# Redesigning a minibinder against pyridoxamine 5'-phosphate oxidase

A proline on one of the target's strands, ringed by nonpolar side chains from the binder, is the landmark of this site. The target is pyridoxamine 5'-phosphate oxidase from Lactobacillales, and the binder is a 63-residue minibinder that meets it with two helices and their adjoining loops.

Target sequence: MKTQDIMKILEKDMKVAIFATVDENNHPHARPINIGVANEEGVFFMTSPKTNFYQQMQSNSKIAITGFLEEEYLIQVIRIEGKVRKLGKEKLQEVLQDNSYIDQVYPDKQEQQSVQVFQLYEGEGFYHSLTQGHKYTFSING

Starting binder: NGWLDDDEEEFDTLYAALKLAYEFWERLGYESGEYPGLTKEEFEEFKRKVKRLIELFEEDRNQ

Here is the predicted structure of the unmutated complex.
């Protein structure tokens, strides 16, 4: 498997993943977050400035993403650990032009205006099929 | 015959992440506002899937 195949699974099949952060007191936190885009440049996702998730990423840019898919006879896990950055307006337009992601996740137009897009742009990833024993590692250098 | 692979590092990492997330979600609930982008139904469904996966890992580990 290539990195882009693994990221396609994360984006198209898993769709929602667990995002872990560390706050300024070194306490871990985690929550489900919708995947916007996942490709060789990394993982793109959104959150509101009103969330603890946003504040934690601002104070500590290192996160972990755990995606999983359980089917009748297949369990797949994708784990990515790396650094996030908040995107500027130009990159945001590039990412969202080919995806109705924001409309699906934030149907309220006023809420859409306040959300910010983040990119996990540098890190190490791991794919594991728990039921088949297939394993692949990859790097993100977006 | 466990259905999970024997990679203890990956298993422990995933299990710890699932347990942490599930415990946090149970404590704060949907109304905390920490889960933007999910409806209450989507949040509860995801929570059920995570709980199911935790239970499978615990069953496999106890064999």
């Amino acid at each position: 498997m290539k990195t882009q195949d693994i990221m396609k699974i994360l984006e198209k099949d898993m769709k929602v993943a667990i995002f872990a952060t560390v706050d300024e007191n070194n306490h871990p936190h985690a929550r489900p977050i919708n995947i916007g885009v996942a490709n060789e440049e990394g993982v793109f996702f959104m959150t509101s400035p009103k969330t603890n998730f946003y504040q934690q990423m601002q104070s500590n840019s290192k996160i972990a993403i755990t995606g999983f898919l359980e089917e009748e006879y297949l369990i797949q896990v994708i784990r990515i650990e790396g650094k996030v950055r908040k995107l500027g307006k130009e990159k945001l337009q590039e990412v969202l032009q080919d995806n109705s992601y924001i409309d699906q996740v934030y149907p309220d137009k006023q809420e859409q205006q306040s959300v910010q897009v983040f990119q996990l742009y540098e890190g190490e990833g791991f794919y594991h099929s728990l039921t088949q024993g297939h394993k692949y590692t990859f790097s993100i250098n977006g | 015959n466990g259905w999970l692979d024997d990679d203890e590092e990956e298993f422990d990492t995933l299990y710890a992440a699932l347990k942490l997330a599930y415990e946090f979600w149970e404590r704060l609930g949907y109304e905390s506002g920490e889960y933007p982008g999910l409806t209450k139904e989507e949040f509860e469904e995801f929570k059920r899937k995570v709980k199911r996966l935790i239970e499978l890992f615990e069953e496999d580990r106890n064999q």

All structures and binding effects here are computed by a model, not measured. Each candidate is made from the running best and compared with it, and its edits carry forward only if it takes over that place.

## Candidate 1

Binder Phe24, in helix 1, has no steady target contact, while Leu53, in helix 2, rests on the target's Phe68 and Ile75. On a budget for improvements only, do phenylalanine 24 to aspartate and leucine 53 to methionine qualify?

They do: predicted binding rises greatly, making this the running best. Met53 keeps the same partners, Asp24 grazes target Ala30, and binder Trp3 gains target Leu130. Flexible methionine may fit better, or aspartate may suit an exposed position, but the two effects cannot be separated.

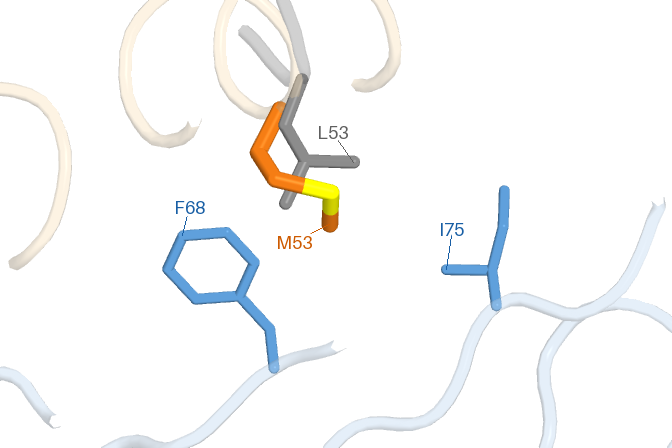
Leucine 53 to methionine beside target Phe68 and Ile75, with the old side chain gray, the new one orange and target residues blue. Here and below, any dashes link polar atoms that lie close in one sampled model; the text follows the consensus of the predictions, so the two can differ.

## Candidate 2

Binder Ala21 sits against target Ala30, and Leu38, in the loop between the helices, against target Pro32. What do alanine 21 to isoleucine and leucine 38 to serine do to affinity?

They sharply reduce predicted affinity. The model cannot place the binder reliably, so crowding at 21 and lost nonpolar contact at 38 are only guesses.

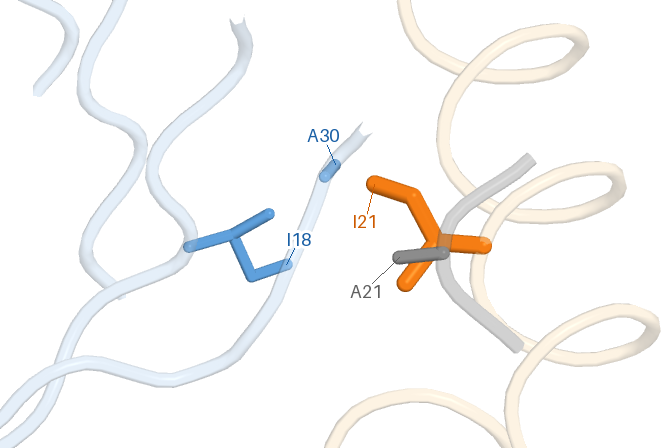
Alanine 21 to isoleucine, with target Ile18 and Ala30.

## Candidate 3

The binder's loop residue Glu34 touches target Thr51 and Asn52, hydrogen bonding to the latter's side chain and backbone. What is the binding outcome of glutamate 34 to proline?

A large predicted reduction. Pro34 holds no steady contact, and binder Pro36 loses target Thr51. Proline cannot replace the carboxylate's hydrogen bonds, and its ring probably distorts the loop too.

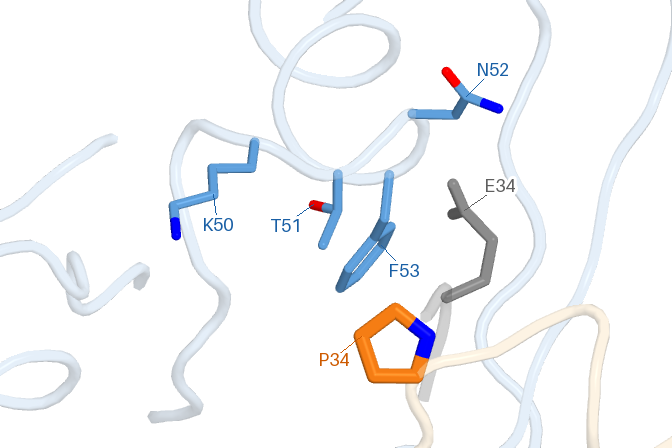
Glutamate 34 to proline, with target Lys50, Thr51, Asn52 and Phe53.

## Candidate 4

Binder Glu10, in helix 1, forms a salt bridge with target Arg79, touches Phe126 and lies near the like-charged Glu81. Binder Glu34 holds target Asn52. Are glutamate 10 to aspartate and glutamate 34 to isoleucine worth paying for?

No, predicted binding falls steeply, and no trustworthy bound structure emerges. Aspartate may be too short for the bridge, and isoleucine's side chain cannot hydrogen bond.

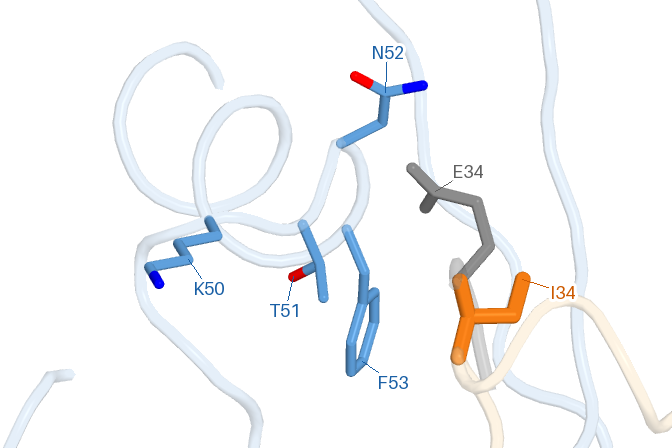
Glutamate 34 to isoleucine, with target Lys50, Thr51, Asn52 and Phe53.

## Candidate 5

Asp7, in the binder's opening loop, pairs with target Lys135, while binder Leu38 leans on target Pro32. How do aspartate 7 to asparagine and leucine 38 to valine affect affinity?

They lower it in the model. Val38 touches target Val16, Pro32 and Ile33, and binder Glu42 gains a hydrogen bond to target Asn34, but neutral Asn7 loses the salt bridge. That loss or a poorer fit of branched valine could be responsible.

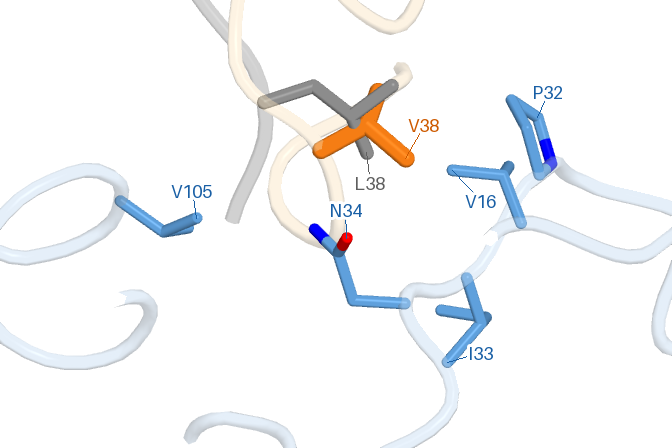
Leucine 38 to valine, with target Val16, Pro32, Ile33, Asn34 and Val105.

## Candidate 6

On the binder's helices, Leu20 meets target Pro28 and Val50 meets target Phe68. What comes of leucine 20 to valine with valine 50 to phenylalanine?

A large drop in predicted binding, with the binder's placement left uncertain. A ring at 50 may collide with Phe68, though the shorter side chain at 20 could also matter.

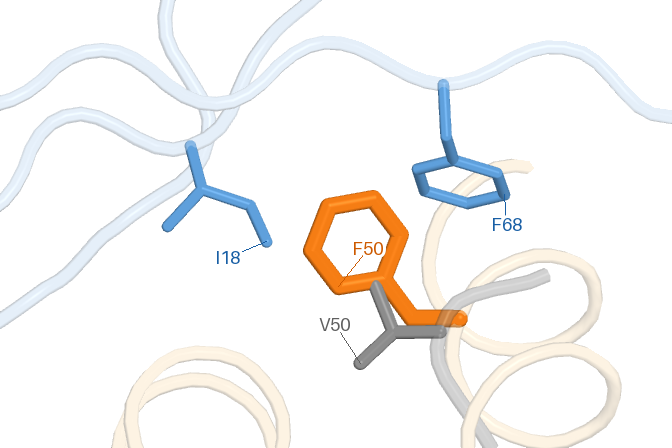
Valine 50 to phenylalanine, with target Ile18 and Phe68.

## Candidate 7

The binder's Leu18, in helix 1, only brushes the target's Ile18. If only gains are funded, does leucine 18 to serine qualify?

It does: predicted binding goes up, and this becomes the running best. Ser18 also just brushes Ile18, so its own contacts do not explain the gain. The binder may settle differently: its Asp7 gains a hydrogen bond to target His128 and its Leu14 reaches target Phe68, while its Trp3 loses target Leu130 and its Trp25 loses a hydrogen bond to target Ala30.

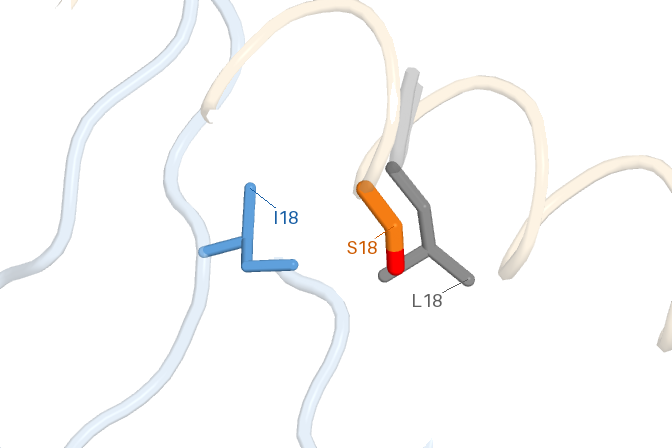
Leucine 18 to serine, with target Ile18.

## Candidate 8

Binder Ser18 scarcely reaches target Ile18. What does serine 18 to phenylalanine do to affinity?

It raises predicted affinity greatly, giving a new running best. Phe18 lies against target Ile18, Thr66 and Phe68. Among other shifts, binder Glu10 replaces Asp7 in hydrogen bonding to target His128. The ring probably covers a largely nonpolar patch that neither leucine nor serine fills.

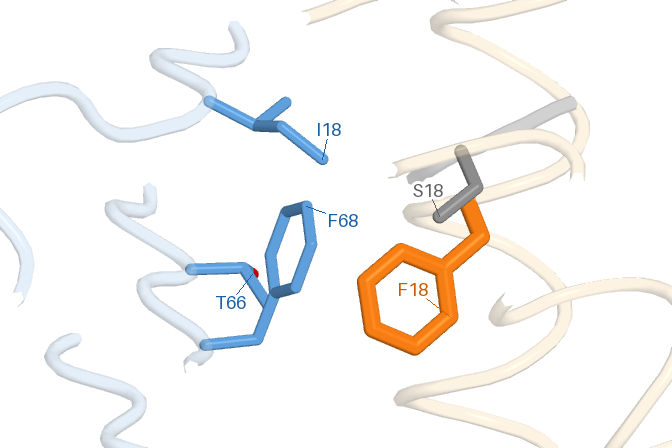
Serine 18 to phenylalanine, with target Ile18, Thr66 and Phe68.

## Candidate 9

Binder Leu38 rests on target Pro32, and Leu56, in helix 2, skims target Glu70 and Ile75. What is the outcome of leucine 38 to glutamate with leucine 56 to methionine?

A reduction in predicted binding. Met56 settles on Ile75, but Glu38 makes only glancing contact with target Val16, Pro32 and Asn34. A charge beside this mostly nonpolar patch is the likelier cost.

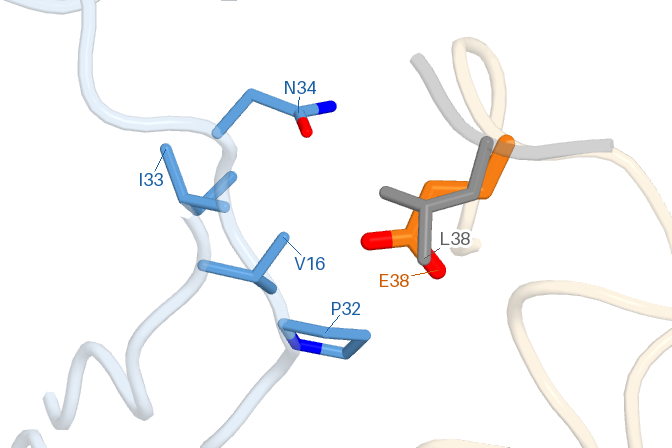
Leucine 38 to glutamate, with target Val16, Pro32, Ile33 and Asn34.

## Candidate 10

In helix 1, binder Ala21 now touches target Ile18. Binder Trp25 spans target Ile18, Ala30, Arg31 and Pro32, hydrogen bonding to the Ala30 backbone. Do alanine 21 to histidine and tryptophan 25 to methionine earn a place in the budget?

They do not, as predicted binding drops heavily. His21 reaches Ile18 and Arg31, Met25 hardly meets Pro32, and helix 1 loses contacts with target Thr66, Arg79 and Phe126. Histidine may wedge the helix away, though its effect is not isolated.

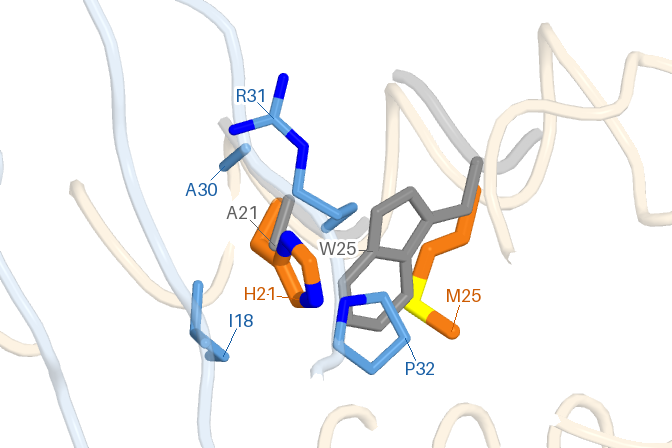
Alanine 21 to histidine and tryptophan 25 to methionine, with target Ile18, Ala30, Arg31 and Pro32.

## Candidate 11

In the binder's middle loop, Pro36 lies on target Thr51 and Tyr106, and the Gly37 backbone hydrogen bonds to target Asn34. What do proline 36 to leucine and glycine 37 to valine do to affinity?

They reduce computed affinity. Leu36 finds no steady partner, and Val37 touches target Asn34 and Val105 but loses the hydrogen bond. The loop may need a backbone shape that glycine adopts more easily.

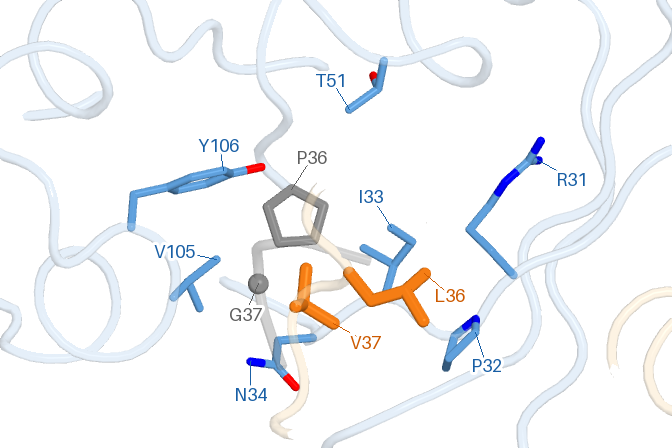
Glycine 37 to valine and proline 36 to leucine, with target residues including Asn34, Thr51, Val105 and Tyr106.

## Candidate 12

Binder Asp7 bridges to target Lys135, and binder Leu38 covers target Pro32. What follows from aspartate 7 to methionine with leucine 38 to histidine?

No meaningful shift in predicted binding, so the running best stands. Met7 merely grazes Lys135, while His38 stays on Pro32 and hydrogen bonds to its backbone. The salt bridge may matter little, or the new bond may offset its loss.

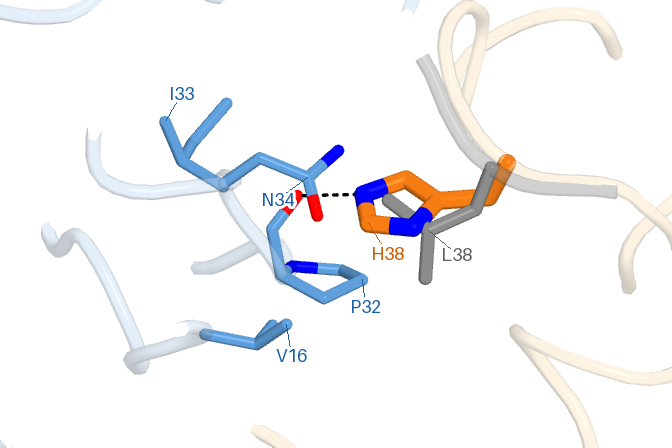
Leucine 38 to histidine, with target Val16, Pro32, Ile33 and Asn34.

## Candidate 13

Binder Leu38 still has target Pro32 as its partner. Does leucine 38 to phenylalanine justify the expense?

It does not, because predicted binding is flat. Phe38 spreads over target Val16, Pro32, Ile33 and Asn34, so there is room for a ring, but leucine apparently supplies the useful contact already.

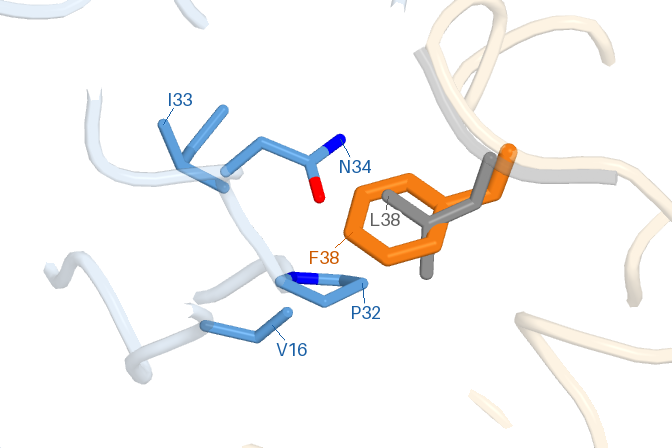
Leucine 38 to phenylalanine, with target Val16, Pro32, Ile33 and Asn34.

## Candidate 14

Binder Met53 nestles against target Phe68 and Ile75. It may be a basic question, but what does methionine 53 to tryptophan do to affinity?

It cuts predicted affinity severely. Trp53 keeps both partners, adds target Val77 and hydrogen bonds to target Glu70. However, binder Ala17 loses target Thr66 and binder Phe57 loses target Leu130, suggesting that the bulky ring props the helices away.

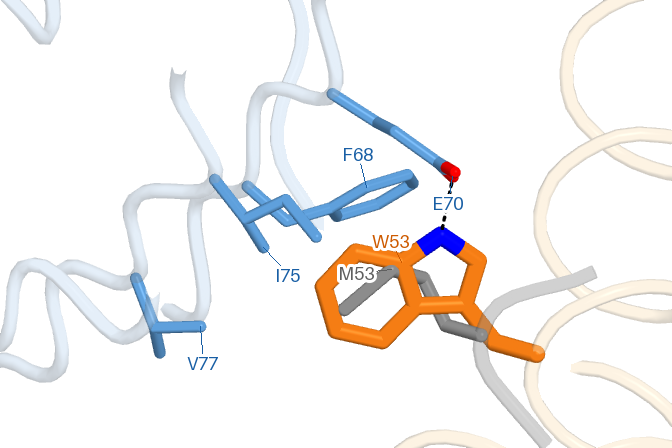
Methionine 53 to tryptophan, with target Phe68, Glu70, Ile75 and Val77.

## Candidate 15

Binder Leu14, in helix 1, contacts target Val77, Arg79 and Phe126. What is the binding outcome of leucine 14 to glycine?

A predicted reduction. Gly14 keeps just a faint contact with Arg79, and binder Glu10 loses its hydrogen bond to target His128. Glycine probably leaves a gap and may loosen the helix.

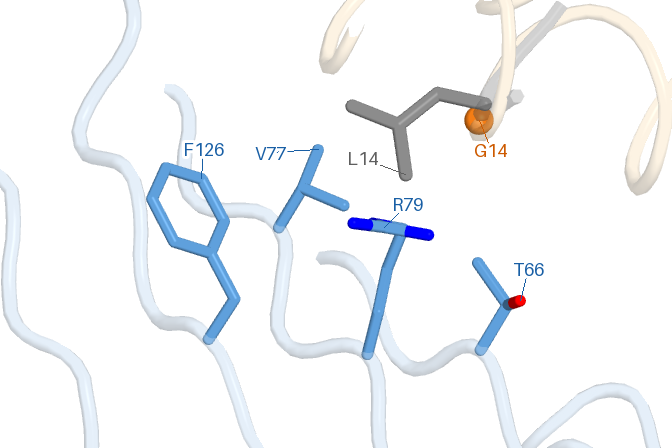
Leucine 14 to glycine, with target Thr66, Val77, Arg79 and Phe126.

## Candidate 16

Binder Ala21 sets its methyl group against target Ile18. With money only for improvements, does alanine 21 to tyrosine make the cut?

No, modelled binding goes down. Tyr21 touches target Ile18 and Ala30, and binder Glu10 regains its bridge to target Arg79, but helix 1 loses packing against target Thr66, Arg79 and Phe126. The same losses accompany histidine here, so large side chains likely displace the helix.

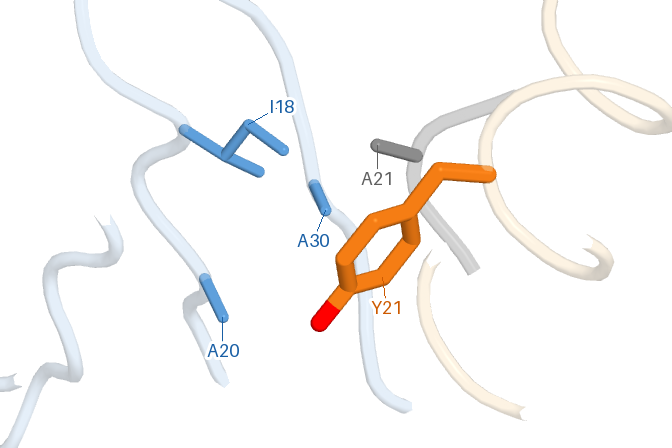
Alanine 21 to tyrosine, with target Ile18, Ala20 and Ala30.

## Candidate 17

Asp6, in the binder's opening loop, has no steady partner, while binder Trp25 covers target Ile18, Ala30, Arg31 and Pro32. How do aspartate 6 to isoleucine and tryptophan 25 to methionine change affinity?

They raise it in the model, and this becomes the running best. Ile6 lies on target Leu130, and binder Asp5 gains hydrogen bonds to target His128 and the Leu130 backbone. Met25 keeps only Pro32, and losses elsewhere include binder Asp7's salt bridge. A better anchored opening loop may outweigh these losses, though neither edit is tested alone.

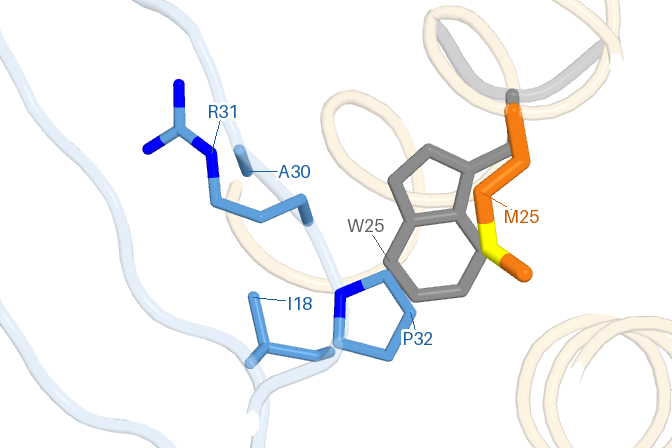
Tryptophan 25 to methionine, with target Ile18, Ala30, Arg31 and Pro32.

## Candidate 18

Binder Pro36 sits on target Thr51 and Tyr106, and binder Leu56 skims target Glu70 and Ile75. What results from proline 36 to glutamate with leucine 56 to isoleucine?

No real change in predicted binding, so neither edit is kept. Glu36 hydrogen bonds to target Ser48 but approaches the target's like-charged Glu111, while Ile56 closes in on Glu70 and Ile75. Gains and costs plausibly cancel.

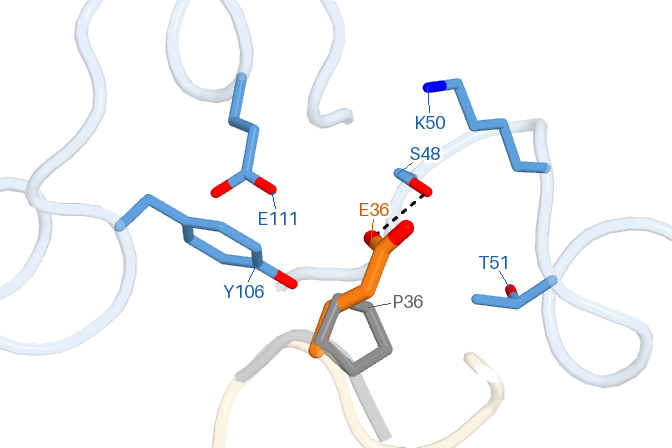
Proline 36 to glutamate, with target Ser48, Lys50, Thr51, Tyr106 and Glu111.

## What does this target want from a binder?

Candidate 17 is the best overall, with predicted binding far above the start and a confidently modelled interface. It differs from the start in carrying Ile6, Phe18, Asp24, Met25 and Met53.

Final binder: NGWLDIDEEEFDTLYAAFKLAYEDMERLGYESGEYPGLTKEEFEEFKRKVKRMIELFEEDRNQ

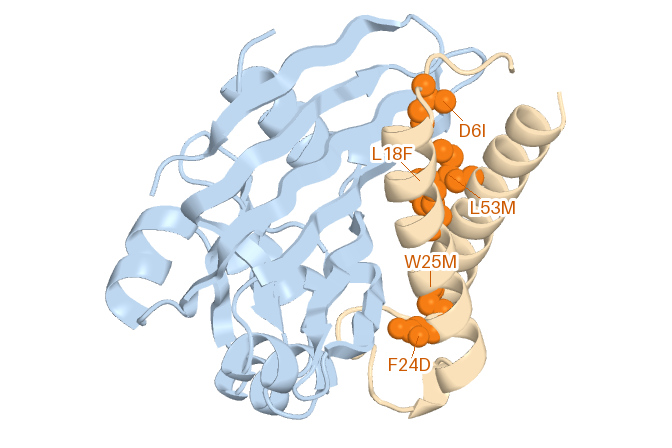
The final complex, with the target pale blue, the binder pale orange and side chains that differ from the start as orange spheres.

The predictions favor nonpolar side chains sized to fit the target's strands. The clearest case is phenylalanine at binder position 18, over target Ile18, Thr66 and Phe68, supported by leucine at 14 and a small alanine at 21. Methionine at 53 with aspartate at 24, and isoleucine at 6 with methionine at 25, are favored as pairs. Binder Phe46, never edited, spans the surface from target Pro32 to Phe68.

In the binder's loops, the predictions favor keeping Glu34 for hydrogen bonds to target Asn52, and probably Gly37 for target Asn34 and Asp5 for target His128 and Leu130. Position 38, on target Pro32, accepts leucine, phenylalanine and apparently histidine.

They disfavor bulk at binder position 21, tryptophan at 53, glycine at 14 and proline at 34, and less certainly a ring at 50 or a small or negatively charged side chain at 38. A larger residue that gains contacts of its own can still lower predicted binding when the rest of the binder loses its seat.